# Side-chain replacements in a minibinder against a clostridial nuclease

The surface covered by the binder lay on a putative pre-16S rRNA nuclease from Clostridia. It combined a largely nonpolar helical face, an exposed strand edge, adjoining loops and a scattering of charged side chains. The binder was a 90-residue protein with four helices. All structures and binding outcomes described here were predicted by computation, and none came from an experiment.

Target sequence: MKRFLGIDYGDARTGIAITDALGITAQGLETINNKGSDKIILKRLDELFSQYDVDTIVIGRPINMNGTESERTETTDKFIHKLKCKYNNMKIEIIDERLTTVAAHKTMNFLDVNKYKKKNIVDTISAVYILETYLNKMKNS

Starting binder sequence: DEEDEEELKKFGSILAFLVFIAENNSEDLMKRVVEKIKIEGVESFLDEFEEMFEEVLEELKDEDDEESKEAKKLFKKMLKIVKEMKKALQ

Co-folded model of the target and the binder:
Amino acid sequence: MKRFLGIDYGDARTGIAITDALGITAQGLETINNKGSDKIILKRLDELFSQYDVDTIVIGRPINMNGTESERTETTDKFIHKLKCKYNNMKIEIIDERLTTVAAHKTMNFLDVNKYKKKNIVDTISAVYILETYLNKMKNS
Amino acid sequence: DEEDEEELKKFGSILAFLVFIAENNSEDLMKRVVEKIKIEGVESFLDEFEEMFEEVLEELKDEDDEESKEAKKLFKKMLKIVKEMKKALQ
């Protein structure tokens, strides 16, 4: 079964999620500590694509709530272009992040302060949310 | 620790689903997550989420600012969803 891979792109850390083998739900896979280097992300994606049969990349696109683009939007768009060039055999789907972040941020903040502040939990939530947004959209289309 | 990391990823993924279900009132995702919990054998995570959400709500019970009010609303809704999932798994 072909898998979908979700990406929450970031300058310092990038969250990765993948659909489970049964295609039922998304799940967190890892956080890439890319430290400002898109090359680190692409190298890790090569390894993941050798391990998982992925045919679709789902990536979040940050836009200001008023619909204008930001510096984060520009850097994300440049990364998306690199994805399209390198993985031209894959479908790349873009999810608008304007509607997804407030409750997830509140949840992560309250949990991060308490006993569940481990990095892997916090970093994977956004990527899972992005991928689940796409899966829900497909079921309704 | 490696085994713990994999289990934490599953825990975090289900937490993300609870947020999504609460925000979107997604009955479809709720059913899919119940199935996933059963297949993966992680029913005990629901007990952990219930305890965690109750602790957050107790910490917030006397907070009256807008951020705290919205957090209470979200965590109450997620707590209700966890209880519904536990019932569905019985």

Each mutant was made from the working design, meaning the best design up to that point, and was compared with it.

## V to I at position 19

In the binder's first helix, V19 rested against target A103, T107 and Y129. Its replacement with isoleucine was computed to be favorable, and the mutant became the working design.

I19 touched the same residues, while binder D28 gained packing against target K139 and binder V56 against target L111. Isoleucine keeps valine's branched shape and adds a carbon, so it probably filled this site more completely.

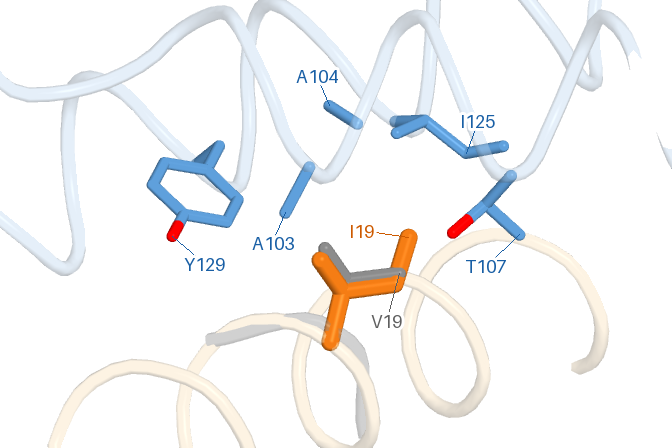
V to I at position 19, with the old side chain in gray, the new one in orange, and target A103, A104, T107, I125 and Y129 in blue. Throughout, dashed lines are the polar contacts of just the one model drawn; the discussion ignores those that don't recur across predictions.

## S to Q at position 13 and F to Y at position 53

Binder S13, in helix 1, hydrogen-bonded to the backbone of target G28, and binder F53, in helix 3, lay against target L111. Glutamine and tyrosine at these positions were predicted to be severely damaging, and neither was kept.

The model could not place this mutant on the target with confidence. Glutamine may have been too long for the space beside the strand, or the tyrosine hydroxyl may have suited its nonpolar surroundings poorly. The two effects could not be separated.

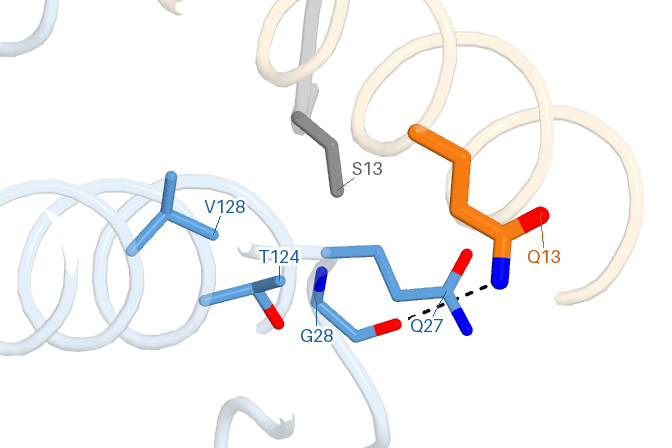
S to Q at position 13, beside target Q27, G28, T124 and V128.

## K to R at position 9

K9, in binder helix 1, leaned on target L29 and hydrogen-bonded to its backbone. Arginine left predicted binding about the same, so lysine stayed.

R9 reproduced both interactions, as might be expected of another long, positive side chain. Elsewhere, binder D28 lost its packing against target K139 at no evident cost.

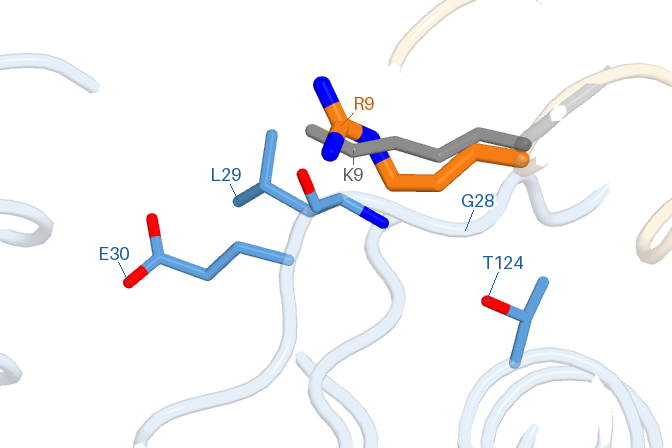
K to R at position 9, with target G28, L29, E30 and T124.

## E to K at position 23

Binder E23, in helix 1, touched target A103 and hydrogen-bonded to target Y129. With lysine here, the mutant was far less likely to bind, by the model, and was discarded.

No reliable bound arrangement emerged, so the new contacts were unknown. Charge reversal was a plausible cause, since target R98 lay nearby and could have repelled a lysine.

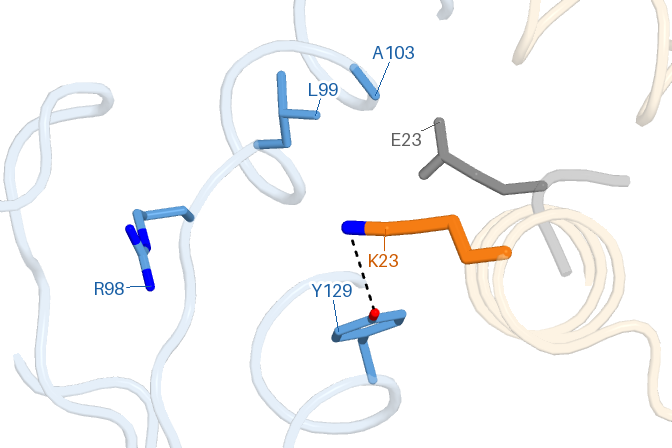
E to K at position 23, near target R98, L99, A103 and Y129.

## L to A at position 74

From helix 4, binder L74 reached target A103. Shortening it to alanine was predicted to be tolerated but brought no gain, and the working design retained leucine.

A74 still touched target A103. Binder I19 lost contact with that residue, binder D28 lost packing against target K139, and binder R32 lost a salt bridge to target E132. Apparently neither these contacts nor leucine's bulk was essential.

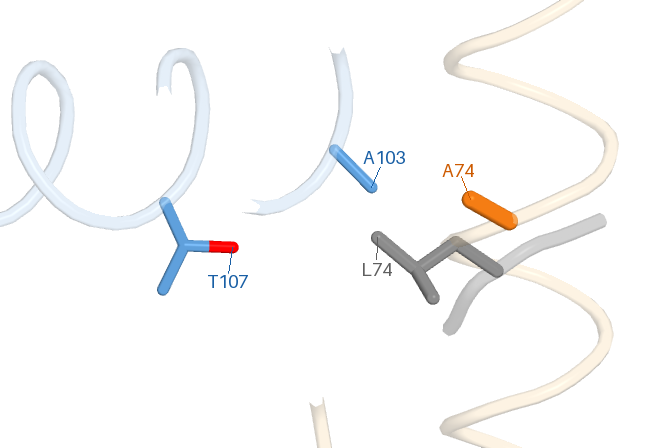
L to A at position 74, facing target A103 and T107.

## S to T at position 13 and R to K at position 32

Binder S13 hydrogen-bonded to the backbone of target G28. Binder R32, in helix 2, touched target I24 and bonded to its backbone, formed a salt bridge with target E132, and sat near the like charge of target K139. Threonine and lysine together were predicted to boost binding, and both were carried forward.

T13 kept the backbone bond and added contact with target Q27 and V128. K32 lay against target I24 and T25, still near K139 but without arginine's polar bonds. Other losses included the salt bridge from binder K36 to target D20. Threonine's extra methyl group may have improved the fit, although neither replacement was tested alone.

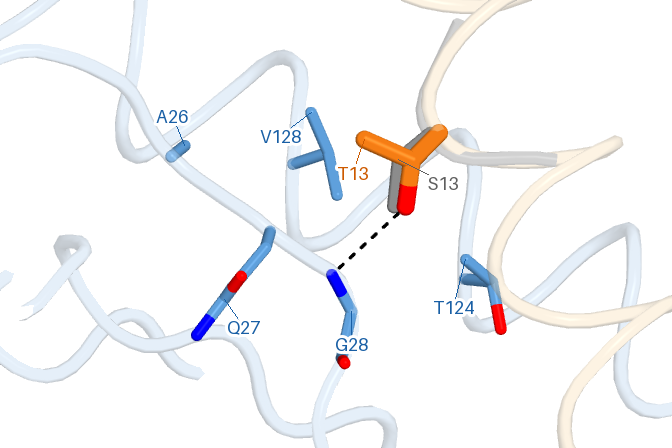
S to T at position 13, among target A26, Q27, G28, T124 and V128.

## L to S at position 8 and K to L at position 9

In helix 1 of the working design, L8 had no consistent target partner, while K9 touched target L29 and bonded to its backbone. Serine at 8 with leucine at 9 was predicted to be advantageous, and the pair entered the working design.

S8 met target K118 and hydrogen-bonded to the backbone of target K119, while L9 covered target G28 and L29. Target K118 also gained a salt bridge from binder E7 and packing from binder F11, although binder L60 and A71 drew away from target F110. A small polar residue may have suited the loop, and leucine the strand's nonpolar surface, but the credit belonged to the pair.

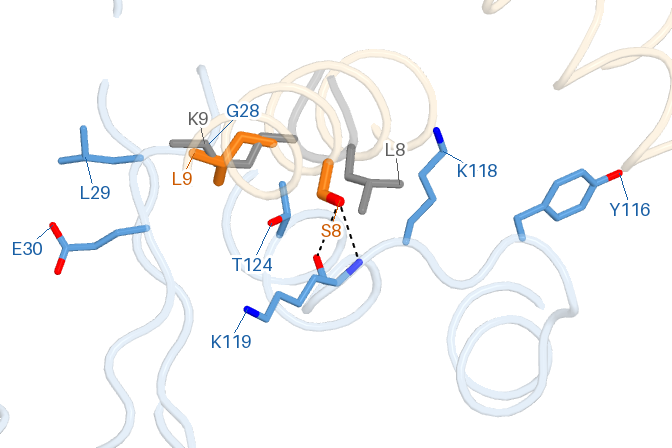
L to S at position 8 and K to L at position 9, with target residues including G28, L29, K118 and K119.

## E to I at position 5 and E to K at position 48

Binder E5, in helix 1, had no persistent target contact at this stage, and binder E48, in helix 3, formed a salt bridge with target K118. Introducing isoleucine and lysine was computed to be strongly unfavorable, so both glutamates remained.

I5 only grazed target N120, and K48 scarcely reached target Y116. The salt bridge disappeared, as did the bond from binder S8 to the target loop and some packing by binder F11 and T13. Making the binder more positive beside this lysine-rich loop probably disturbed the fit.

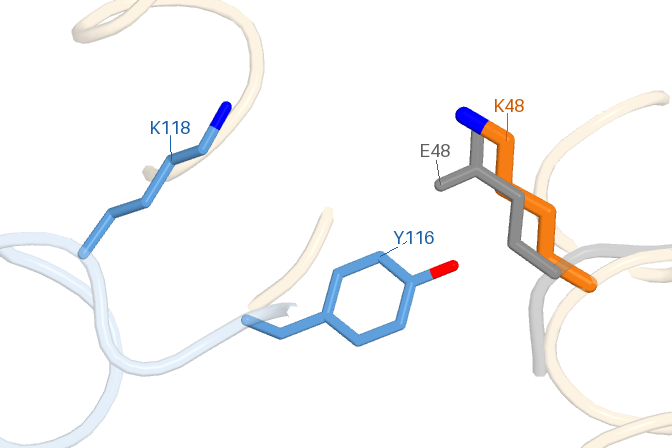
E to K at position 48, near target Y116 and K118.

## E to P at position 55

E55, in binder helix 3, made no lasting contact with the target. Proline was computed to be roughly neutral and was not adopted.

P55 also lacked a steady partner. Binder L60, A71 and F75 gained contact with target F110, whereas binder E23 lost hydrogen bonds to target T101 and Y129. These shifts may have offset each other. Proline often disrupts helices, but no net penalty appeared here.

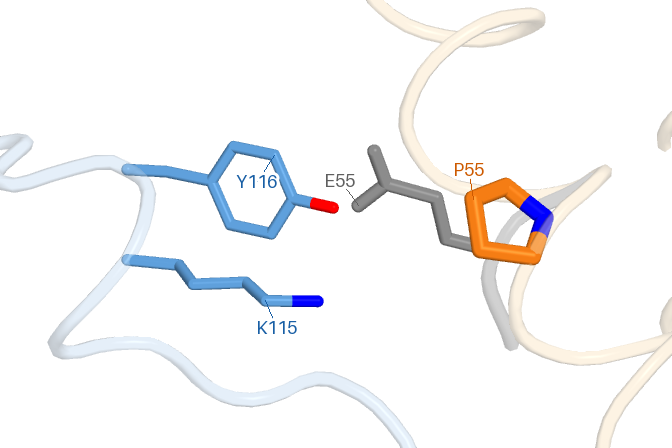
E to P at position 55, beside target K115 and Y116.

## E to K at position 48

Binder E48, the salt-bridge partner of target K118, was next changed to lysine on its own. The replacement was predicted to diminish binding and was set aside.

K48 found no stable contact, and binder E7, S8 and F11 each lost an interaction with target K118 or K119. Repulsion from the positive loop was the likely reason. The penalty was smaller than in the double mutant, suggesting that isoleucine at position 5 had added to the damage there.

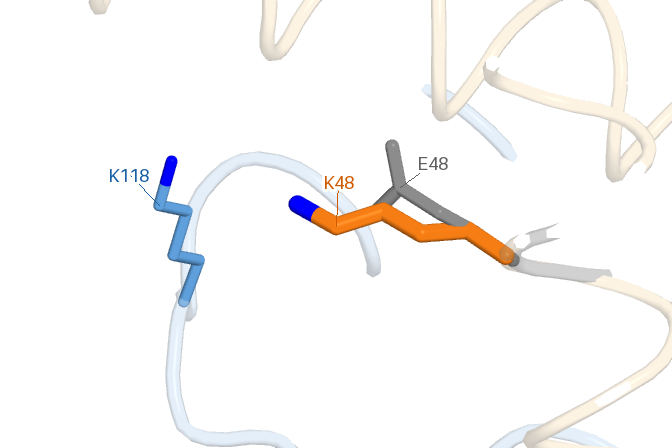
E to K at position 48, with target K118.

## F to Q at position 17

Binder F17, in helix 1, lay against target T25, A26 and E132. By the model, the glutamine mutant was more likely to bind, and it became the working design.

Q17 hydrogen-bonded to the backbone of target A26 and to target E132, against which it also packed. An amide could probably satisfy polar groups that the phenyl ring had merely covered. Elsewhere, binder E55 gained a hydrogen bond to target Y116, binder L60 and A71 returned to target F110, and binder E23 and K36 lost hydrogen bonds.

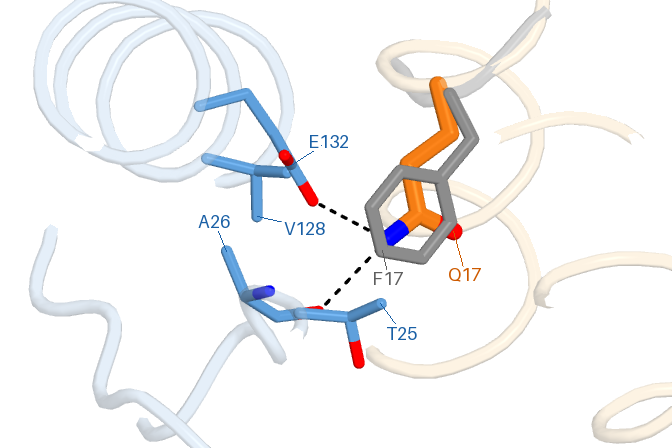
F to Q at position 17, among target T25, A26, V128 and E132.

## G to A at position 12

G12, in binder helix 1, only brushed target I121, T124 and I125. Alanine made little difference to predicted binding, and glycine was retained.

The added methyl group settled against target I121 and T124, and binder L9 also reached T124. There seemed to be room for it, but the contacts did not explain why filling that room brought no benefit.

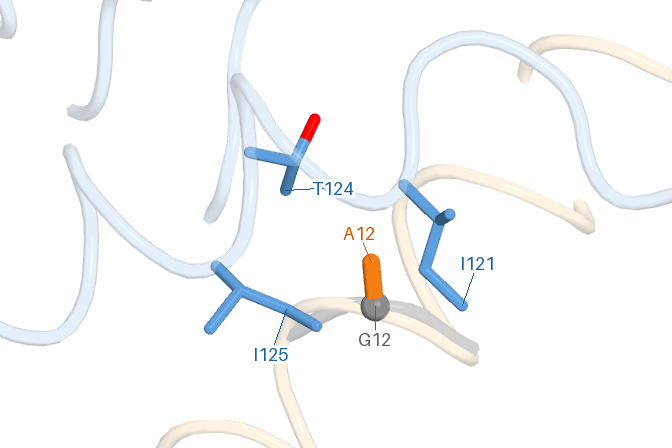
G to A at position 12, facing target I121, T124 and I125.

## G to A at position 12 and S to D at position 26

This mutant again put alanine in place of binder G12, which lightly touched target I121, T124 and I125. It also put aspartate in place of binder S26, a loop residue without a regular partner. The combination was predicted to be tolerated, with no clear advantage, and was not carried forward.

A12 packed as before, while D26 formed a hydrogen bond to target N136 and a salt bridge with target K139. Since alanine alone was neutral, aspartate apparently added little, perhaps because its new bonds only replaced interactions with water.

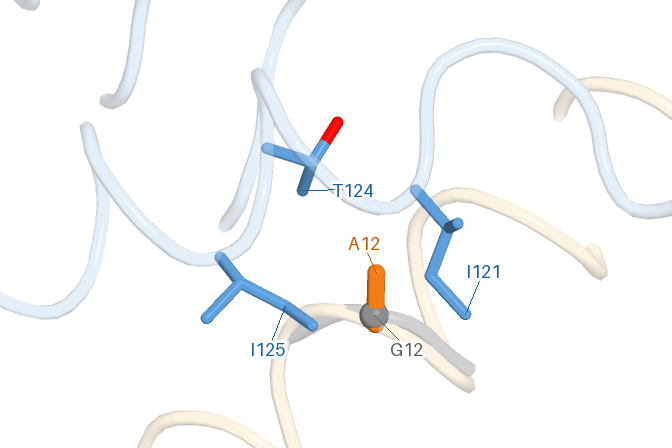
G to A at position 12 in the double mutant, with target I121, T124 and I125.

## E to V at position 55

By now, binder E55 formed a salt bridge with target K115 and a hydrogen bond to target Y116. Valine was computed to be neither favorable nor unfavorable, leaving the working design unchanged.

V55 lost both interactions and made no steady new ones. Together with the proline result, this suggested that the position contributed little.

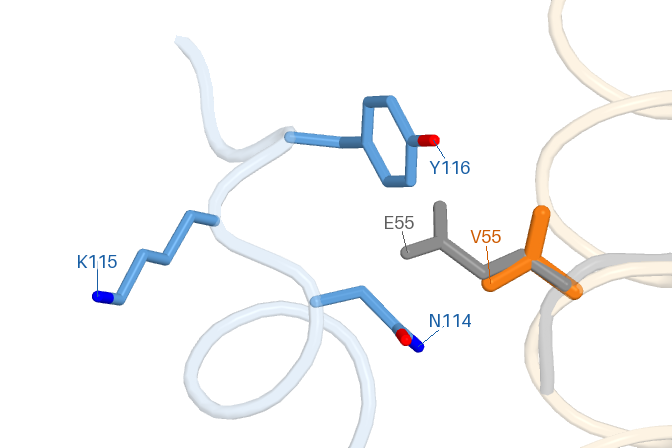
E to V at position 55, near target N114, K115 and Y116.

## A to E at position 16 and L to F at position 60

Binder A16, in helix 1, nestled against target I125 and V128, and binder L60, in helix 3, touched target F110. Glutamate and phenylalanine together were predicted to diminish binding sharply, and both were rejected.

E16 contacted target I125, V128 and Y129, whereas F60 had no stable hold on the target. Binder L9, L15 and I19 all lost some packing. Forcing a larger, charged group into a nonpolar site may have displaced helix 1, although phenylalanine could have shared the blame.

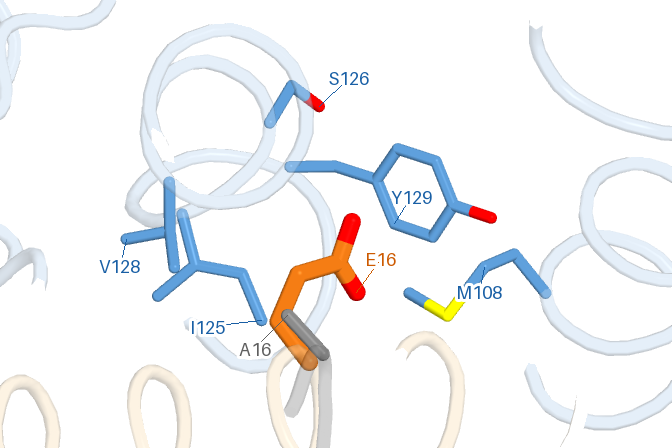
A to E at position 16, among target M108, I125, S126, V128 and Y129.

## F to L at position 20

Binder F20, in helix 1, spanned target Y129, E132, T133 and N136. Leucine was computed to be unfavorable, so phenylalanine stayed.

L20 reached only target Y129 and E132. Among other shifts, binder L29 lost contact with target E132, while binder E23 gained contact with target Y129. The smaller side chain probably could not cover this stretch of helix as the broad ring had.

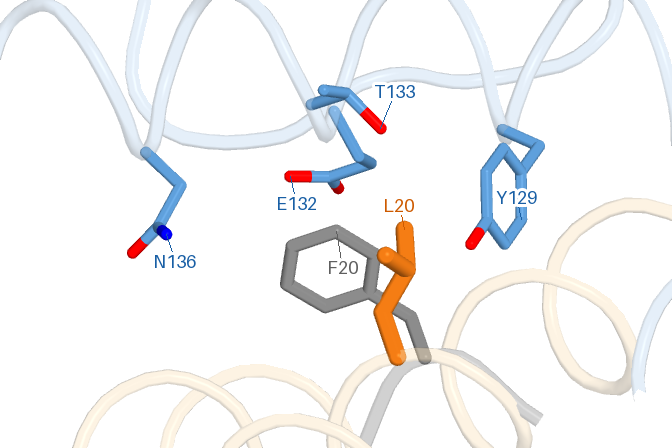
F to L at position 20, against target Y129, E132, T133 and N136.

## The final design

The best design overall carried L to S at position 8, K to L at position 9, S to T at position 13, F to Q at position 17, V to I at position 19 and R to K at position 32. By the model, it was far more likely to bind than the starting design, and its interface was predicted with confidence.

Final binder sequence: DEEDEEESLKFGTILAQLIFIAENNSEDLMKKVVEKIKIEGVESFLDEFEEMFEEVLEELKDEDDEESKEAKKLFKKMLKIVKEMKKALQ

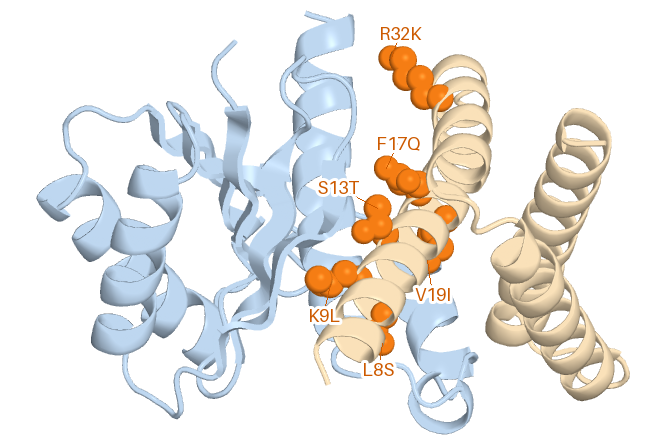
The whole final complex, with the target in pale blue, the binder in pale orange, and side chains that differ from the start as orange spheres.

## What this target wanted from a binder

Binder helix 1 carried most of the modelled interface. Against the target's helices, the predictions favored nonpolar side chains of suitable size: isoleucine at 19, an aromatic ring at 20 and probably a small residue at 16, alongside F11 and L15. Along the strand, they favored hydrogen bonding to the target backbone, supplied by glutamine at 17 and threonine at 13. That threonine was favored jointly with lysine at 32, as was serine at 8 with leucine at 9. Nonpolar residues in binder helices 3 and 4 covered target F110 and L111, and glutamate at binder position 48 complemented target K118.

The predictions argued against lysine at binder positions 23 and 48, and against shrinking position 20 to leucine. Glutamine at 13 and glutamate at 16 were also suspect, though each appeared only in a double mutant. The replacements tried at 12, 26, 55 and 74 changed little, even where they made or broke contacts.